The target was the PylC N-terminal domain-containing protein from Pedobacter.

Target sequence: MKILITGGKSATALKLLKAFTEHEMVLADYDEVPSFSSAAYRFVSLGAKNEDTLAHTLLNNCLDENVAAILPLHDFEIEALAKATILFKEFNIEVLLPNQGDLMQYLNSKKSTNWAVFNHGNLIFATEPNETLIALAQATHLNGAYYVSEDDGQLNLALITI

Starting nanobody, numbered sequentially along the chain: EVQLVESGGGLVQPGGSLRLSCAASGRTSSIRPLGWFRQAPGQEREFVALIGWLGSLADYSDSAKGRFTISRDNAKNTVYLQMNSLKPEDTGVYFCAARPRGRRGYGYWGQGTQVTVSS

The two are predicted to dock like this:
Amino acid sequence: MKILITGGKSATALKLLKAFTEHEMVLADYDEVPSFSSAAYRFVSLGAKNEDTLAHTLLNNCLDENVAAILPLHDFEIEALAKATILFKEFNIEVLLPNQGDLMQYLNSKKSTNWAVFNHGNLIFATEPNETLIALAQATHLNGAYYVSEDDGQLNLALITI
Amino acid sequence: EVQLVESGGGLVQPGGSLRLSCAASGRTSSIRPLGWFRQAPGQEREFVALIGWLGSLADYSDSAKGRFTISRDNAKNTVYLQMNSLKPEDTGVYFCAARPRGRRGYGYWGQGTQVTVSS
Repeated sequence: MKILITGGKSATALKLLKAFTEHEMVLADYDEVPSFSSAAYRFVSLGAKNEDTLAHTLLNNCLDENVAAILPLHDFEIEALAKATILFKEFNIEVLLPNQGDLMQYLNSKKSTNWAVFNHGNLIFATEPNETLIALAQATHLNGAYYVSEDDGQLNLALITI
Repeated sequence: EVQLVESGGGLVQPGGSLRLSCAASGRTSSIRPLGWFRQAPGQEREFVALIGWLGSLADYSDSAKGRFTISRDNAKNTVYLQMNSLKPEDTGVYFCAARPRGRRGYGYWGQGTQVTVSS
């Protein structure tokens, strides 16, 4: 299965590769990207950023790279892709984001050294797995990558963005 | 092996409407998705709208949202772009385009139809 991560020039994208060691990875970003690659991943340019056509640009690149999933990291991509999840599924491409209706509860700036990735409520990777986190993700069919922290004794999930 | 022919362009006043058509012929089962692009003088071609193969799911550029509607008639192999509340900045040549299955990029393009919005 091939997965595309946007914000591919960022340290955050490189960190997230730990969650996807069994996958072919495409690190994508706008404008120029490094020309080299490794066994684990390669870079792809998305071309010039155009916020008016974000969903089309990302779908087109996903089709060009023949990926099965996209994990968007740029904060300016999130709303556009969350609205387009069903369109991407028509082309057999999973968007690794929470459902659009749930998006607001995960849009906060609280970063953590603790993070996790979920796909359809299933744990893919966690720096510190725990039963409360896993149960919550299963109950909500959680999808995407999140910083995991605790606010006043309550679990906090913040969508990873750059 | 796929041909796309646009029609319906013309001159219209600001605030007016036009309906563009894109008729597809040839091996039309080999293409997905179908979309509209436009090119103003001195500018690069820009995305306007895209429709999925079911005909009920569409994506629009921000400049098109709320004013333009893409639709398709699969029995006629035709895609439509209804353009309402037209503005001078909508002026340009409008192209229909399609992606062949299993290939990079939009590989099929029509000849274009001119849309001019001027008082």

All structures and outcomes described here were predicted by a model, and none was measured.

The first round changed binder leucine 50 to serine in CDR2 and arginine 104 to threonine in CDR3. Leu50 had rested against target Leu59 and Leu87, while Arg104 had hydrogen-bonded to the backbone of target Asp64 and formed a salt bridge with Glu65. The modelled interface deteriorated, and the starting design remained the reference, the best so far. The variant could not be placed reliably; losing either nonpolar packing or the charge pair may have been responsible.

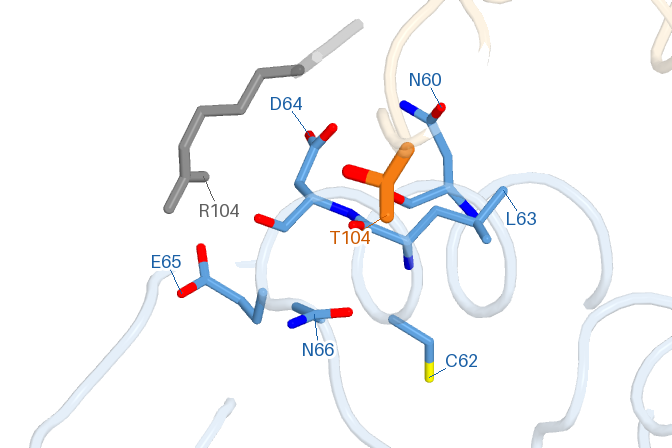
Arginine 104 to threonine overlaid on the reference pose, with the old side chain gray, the new one orange and target residues, including Asp64 and Glu65, blue. Here and below, any dashes link polar atoms that lie close in one sampled model; the discussion ignores those that don't recur across predictions.

Round two changed leucine 54 to glutamate in CDR2, where the leucine had lain against target Glu90 and bonded to it through the backbone. The modelled interface improved, and this variant became the reference. Glu54 kept both contacts but brought two negative charges close together, so the contacts did not explain the gain.

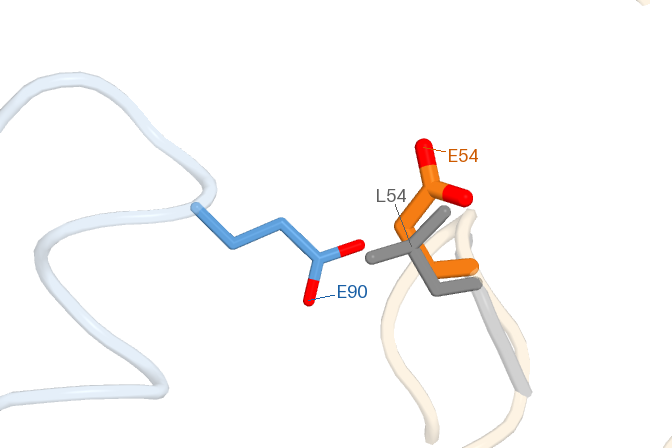
Leucine 54 to glutamate beside target Glu90.

Next came proline 33 to lysine, at a CDR1 position that had packed against target Phe91. The modelled interface deteriorated sharply. No dependable pose emerged, plausibly because a charged side chain was poorly suited to this hydrophobic patch.

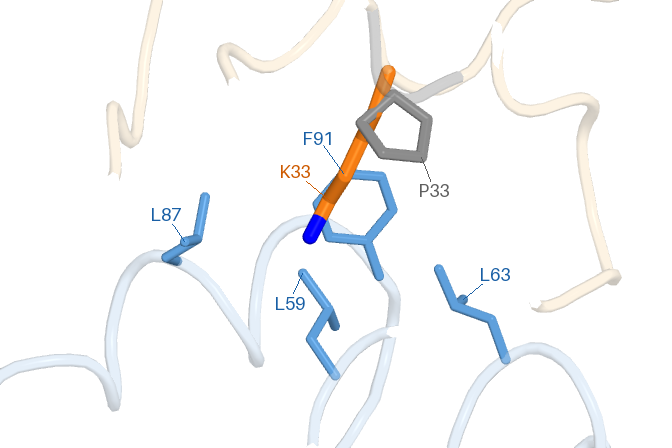
Proline 33 to lysine, overlaid on the reference pose near target Leu59, Leu63, Leu87 and Phe91.

Round four changed arginine 32 to proline in CDR1, where the reference's arginine also touched target Phe91. The modelled interface held about level, and the replacement was not kept. Pro32 made no consistent contact. Binder Asp59 took over from Leu50 in packing against target Leu87, and binder Ser63 gained a hydrogen bond to target Asp52, so gains may have offset losses.

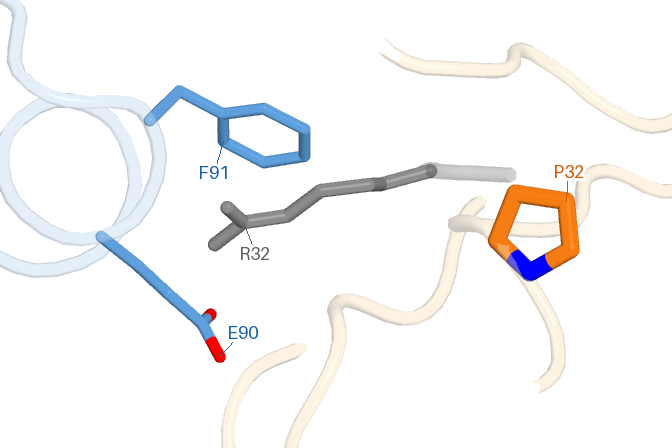
Arginine 32 to proline near target Glu90 and Phe91.

Round five combined arginine 32 to leucine with arginine 104 to leucine. The first arginine had touched target Phe91; the second had met target Asp64 and paired with Glu65, close to the like charge of target Arg42. A large deterioration of the modelled interface followed, with no reliable pose. The lost salt bridge was a plausible cause, though neither replacement was tested alone.

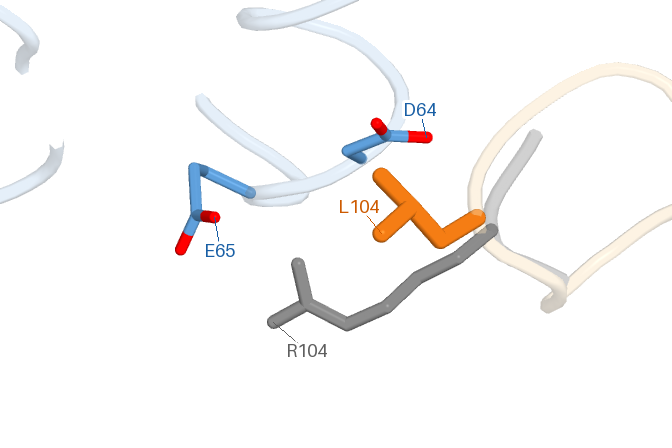
Arginine 104 to leucine, overlaid on the reference pose beside target Asp64 and Glu65.

Round six changed arginine 99 to phenylalanine in CDR3. The arginine had hydrogen-bonded to target Asn60, leaned on Leu63 and formed a salt bridge with Asp64. The modelled interface deteriorated severely, leaving the binder's placement uncertain. An aromatic ring could offer packing but neither polar interaction, which suggested that this site needed more than hydrophobic bulk.

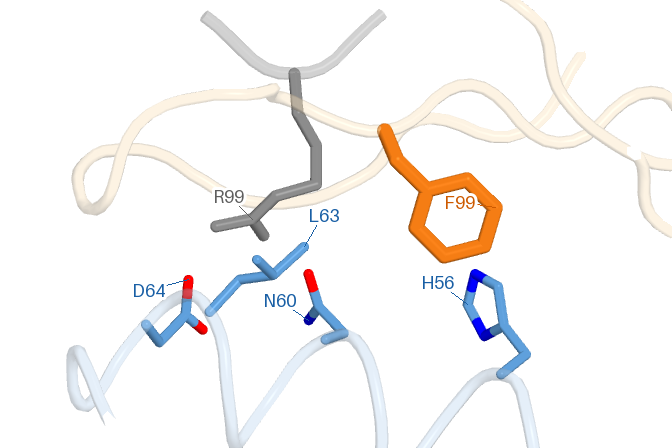
Arginine 99 to phenylalanine among target His56, Asn60, Leu63 and Asp64.

Round seven paired glutamate 54 to leucine with arginine 104 to tyrosine. The glutamate had contacted target Glu90, and the arginine target Asp64 and Glu65. The modelled interface deteriorated greatly, and no trustworthy pose was found. The pair undid the earlier gain and removed a positive charge beside acidic residues, so both may have contributed.

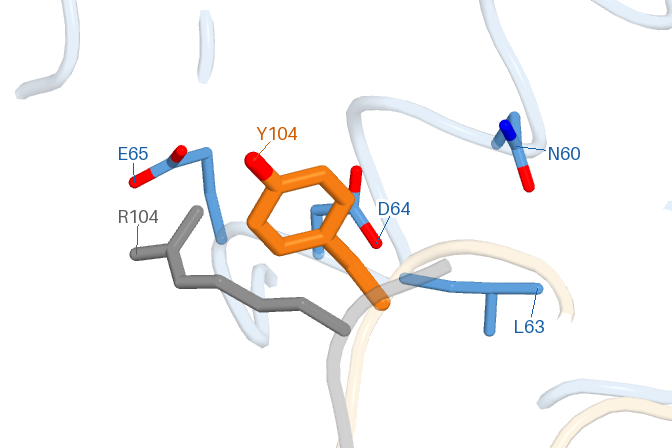
Arginine 104 to tyrosine, overlaid on the reference pose near target Asp64 and Glu65.

In round eight, arginine 32 to isoleucine accompanied glycine 105 to leucine. Arg32 had lain against target Phe91, and the backbone of Gly105, in CDR3, had bonded to target Asp64. The result was a much poorer modelled interface without a settled pose. A bulky side chain in place of glycine could have distorted the loop, although that effect was not isolated.

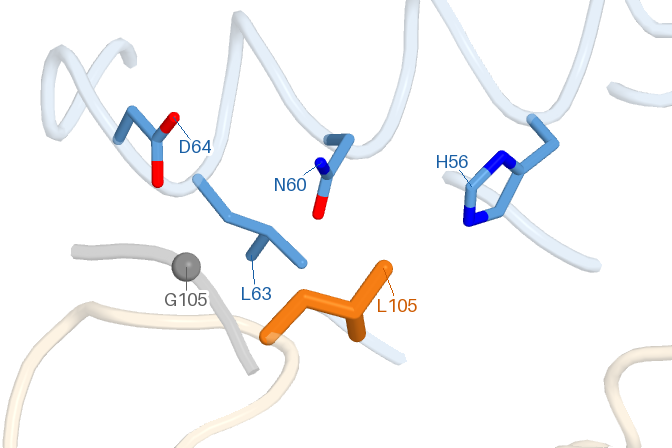
Glycine 105 to leucine, overlaid on the reference pose near target Asn60, Leu63 and Asp64.

Round nine made two CDR2 replacements, glycine 52 to leucine and glutamate 54 to tyrosine. Gly52 had only grazed target Glu90 and Phe91, while Glu54 had packed against and bonded to target Glu90. The modelled interface deteriorated markedly. New contacts could not be assigned, but two larger side chains may have crowded the loop against the target helix.

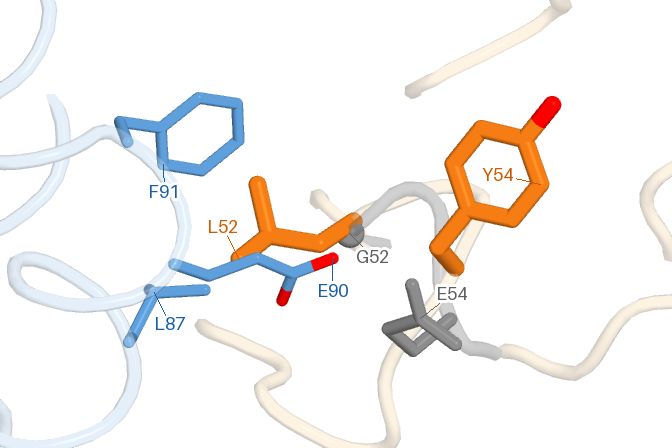
Glycine 52 to leucine and glutamate 54 to tyrosine, overlaid on the reference pose near target Leu87, Glu90 and Phe91.

Round ten changed arginine 99 to glutamate and tyrosine 106 to phenylalanine, both in CDR3. Arg99 had engaged target Asn60, Leu63 and Asp64, and Tyr106 had hydrogen-bonded to target His56. Here the modelled interface deteriorated steeply and the pose was unresolved. Repulsion from target Asp64 and loss of the tyrosine hydroxyl were both reasonable explanations.

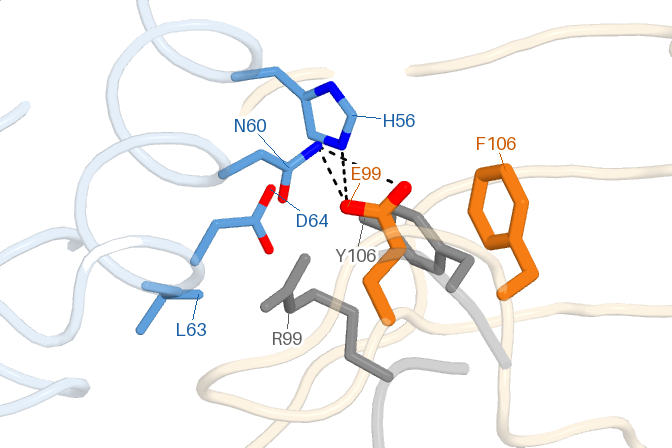
Arginine 99 to glutamate and tyrosine 106 to phenylalanine near target His56, Asn60 and Asp64.

Round eleven joined aspartate 59 to phenylalanine, in CDR2, with glycine 105 to alanine. The aspartate had bonded to the backbone of target His56, and the glycine to target Asp64. The modelled interface deteriorated heavily, with no credible placement. Phenylalanine could not supply the aspartate's hydrogen bond, and even a methyl group might have strained CDR3, but the effects could not be separated.

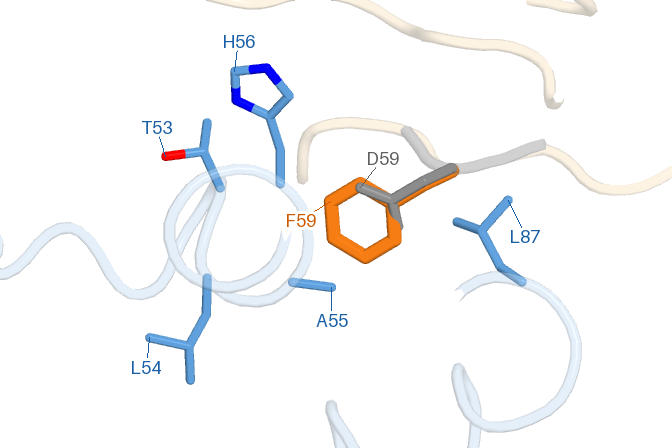
Aspartate 59 to phenylalanine, overlaid on the reference pose near target Ala55, His56 and Leu87.

Round twelve changed proline 33 to leucine and serine 56 to glycine. Pro33 had touched target Phe91, whereas Ser56, in CDR2, had lacked a stable contact. The modelled interface improved greatly, and both replacements joined Glu54 in the reference.

Leu33 still packed against target Phe91, and Gly56 brushed target Glu90. Binder Leu57 gained a backbone hydrogen bond to that glutamate as binder Glu54 lost its bond and packing there. Binder Asp59 gained contact with target Leu87, while binder Arg99 lost its bond to target Asn60. Leucine may have fitted the hydrophobic patch better, and glycine may have let CDR2 settle differently, but neither could be credited alone.

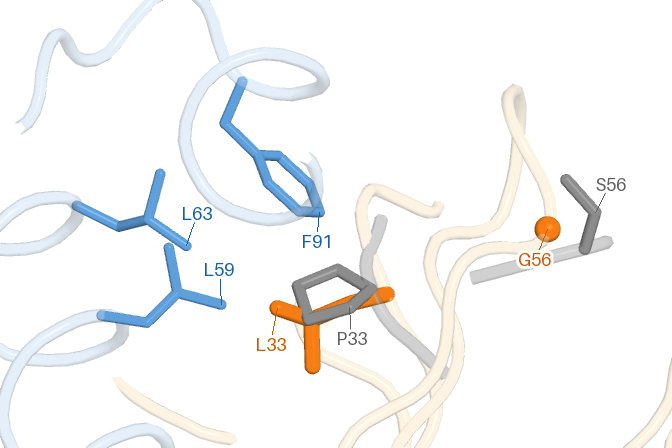
Proline 33 to leucine and serine 56 to glycine, with target Leu59, Leu63 and Phe91.

Round thirteen tested alanine 58 to threonine, at a CDR2 position in faint contact with target Leu87. The modelled interface was essentially unchanged, so the reference stood. Threonine touched the same residue just as lightly, suggesting that this side chain contributed little.

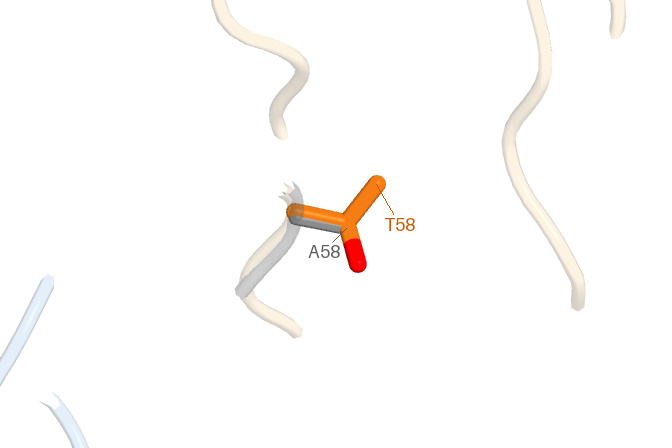
Alanine 58 to threonine, with no target residue near enough to draw.

Round fourteen changed glutamate 54 to serine. By then the glutamate only skimmed target Glu90. Little changed in the modelled interface, and Glu54 stayed. Serine made the same marginal contact, so the position apparently did not require a negative charge.

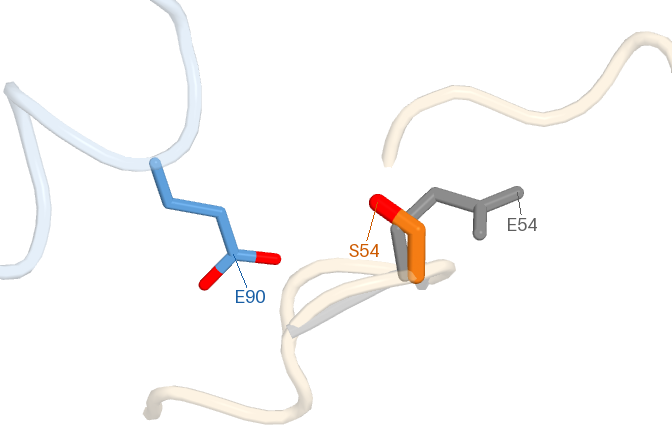
Glutamate 54 to serine beside target Glu90.

Round fifteen combined leucine 57 to alanine with alanine 58 to threonine in CDR2. Leu57 had packed against target Ile86, Leu87 and Glu90, with a backbone bond to the last, and Ala58 had grazed target Leu87. The modelled interface improved, and both were carried forward. Ala57 kept the backbone bond and the packing against target Leu87, while Thr58 stayed peripheral. Since threonine alone had been neutral, the gain probably depended on the smaller residue at 57, which may have seated the loop more comfortably.

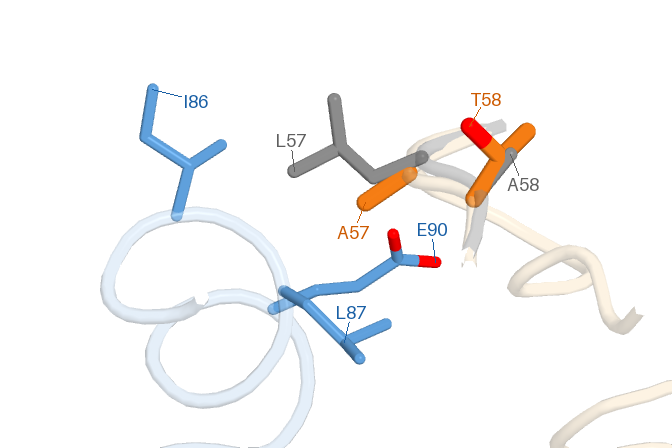
Leucine 57 to alanine and alanine 58 to threonine beside target Ile86, Leu87 and Glu90.

Round sixteen changed arginine 32 to leucine and leucine 33 to alanine. Arg32 had lightly touched target Leu63 and Phe91, and Leu33 had rested on the latter. The modelled interface stayed about the same, and the reference was retained. Leu32 packed against both target residues and Ala33 still met Phe91, but binder Arg99 lost a bond to the backbone of target Leu63. Added packing at one position may have balanced reduced bulk at the next.

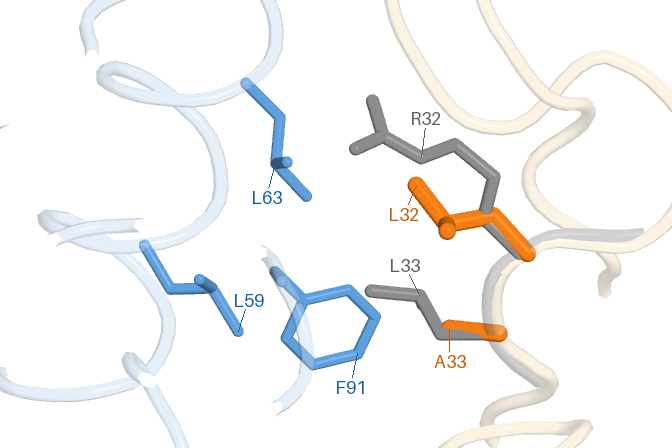
Arginine 32 to leucine and leucine 33 to alanine near target Leu59, Leu63 and Phe91.

Round seventeen paired glycine 55 to phenylalanine, in CDR2, with tyrosine 106 to valine. The glycine backbone had bonded to target Glu90, and the tyrosine to target His56. The modelled interface deteriorated badly and yielded no dependable pose. The pair may have disturbed a glycine-dependent turn, removed a useful hydroxyl, or both.

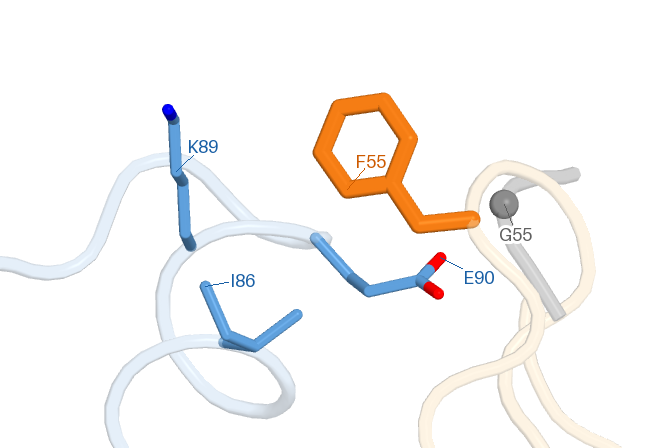
Glycine 55 to phenylalanine near target Ile86, Lys89 and Glu90.

Round eighteen changed leucine 33 to threonine and arginine 99 to threonine. Leu33 had contacted target Phe91; Arg99 had packed against target Leu63, bonded to its backbone and paired with Asp64. The modelled interface deteriorated. Thr33 still met target Phe91 and binder Arg32 gained packing against target Leu63, but Thr99 scarcely reached target Asn60 and Leu63. The missing salt bridge was a likely contributor, consistent with the other replacements at 99.

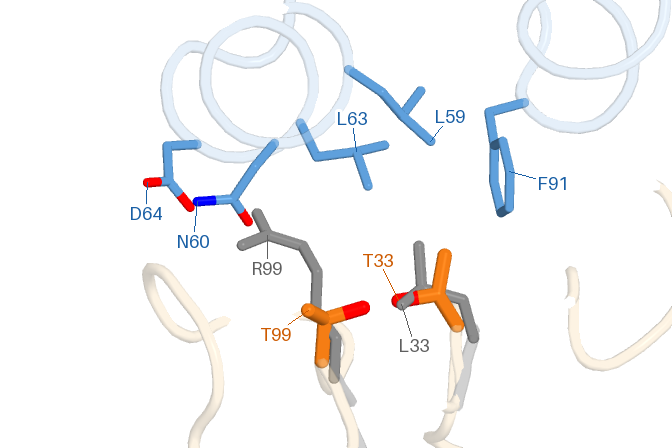
Leucine 33 to threonine and arginine 99 to threonine near target Asn60, Leu63, Asp64 and Phe91.

The best design overall came from round fifteen and carried Leu33, Glu54, Gly56, Ala57 and Thr58. Its modelled interface was confidently predicted and greatly improved over the start.

Final sequence: EVQLVESGGGLVQPGGSLRLSCAASGRTSSIRLLGWFRQAPGQEREFVALIGWEGGATDYSDSAKGRFTISRDNAKNTVYLQMNSLKPEDTGVYFCAARPRGRRGYGYWGQGTQVTVSS

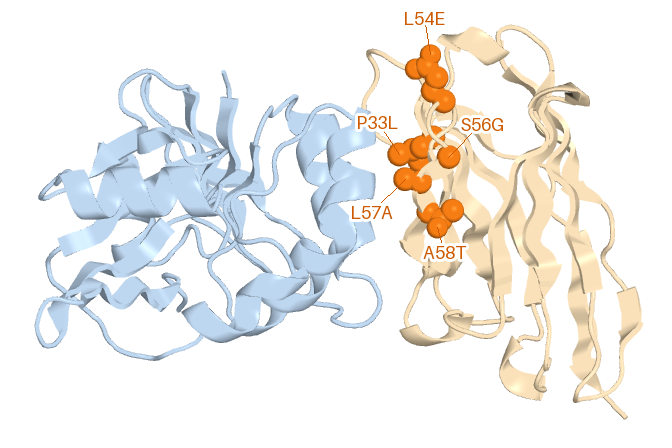
The whole final complex, with the target pale blue, the binder pale orange and side chains that differ from the start as orange spheres.

The predictions favored a positively charged CDR3, with Arg99 paired to target Asp64 and Arg104 to target Glu65. Alongside them, binder Gly105 bonded to target Asp64 and binder Tyr106 to target His56. Every variant that altered one of these four fared worse, although only Arg99 was replaced alone. Against target Phe91, the predictions favored a nonpolar residue such as leucine at binder position 33.

In CDR2 they favored small residues, with Gly55, Gly56 and Ala57 offering backbone hydrogen bonds to target Glu90. Binder Leu50 packed against target His56 and Leu87, and binder Asp59 bonded to the His56 backbone. The framework contacts went untested: binder Phe37 and Phe47 lay against target His56, and binder Asp62 shared a backbone bond with target Asp52. Binder positions 32, 54 and 58 tolerated some variation. The predictions argued against lysine at 33, against removing Arg99 or Arg104 and, on the evidence of paired replacements only, against bulky side chains at binder glycines 52, 55 and 105.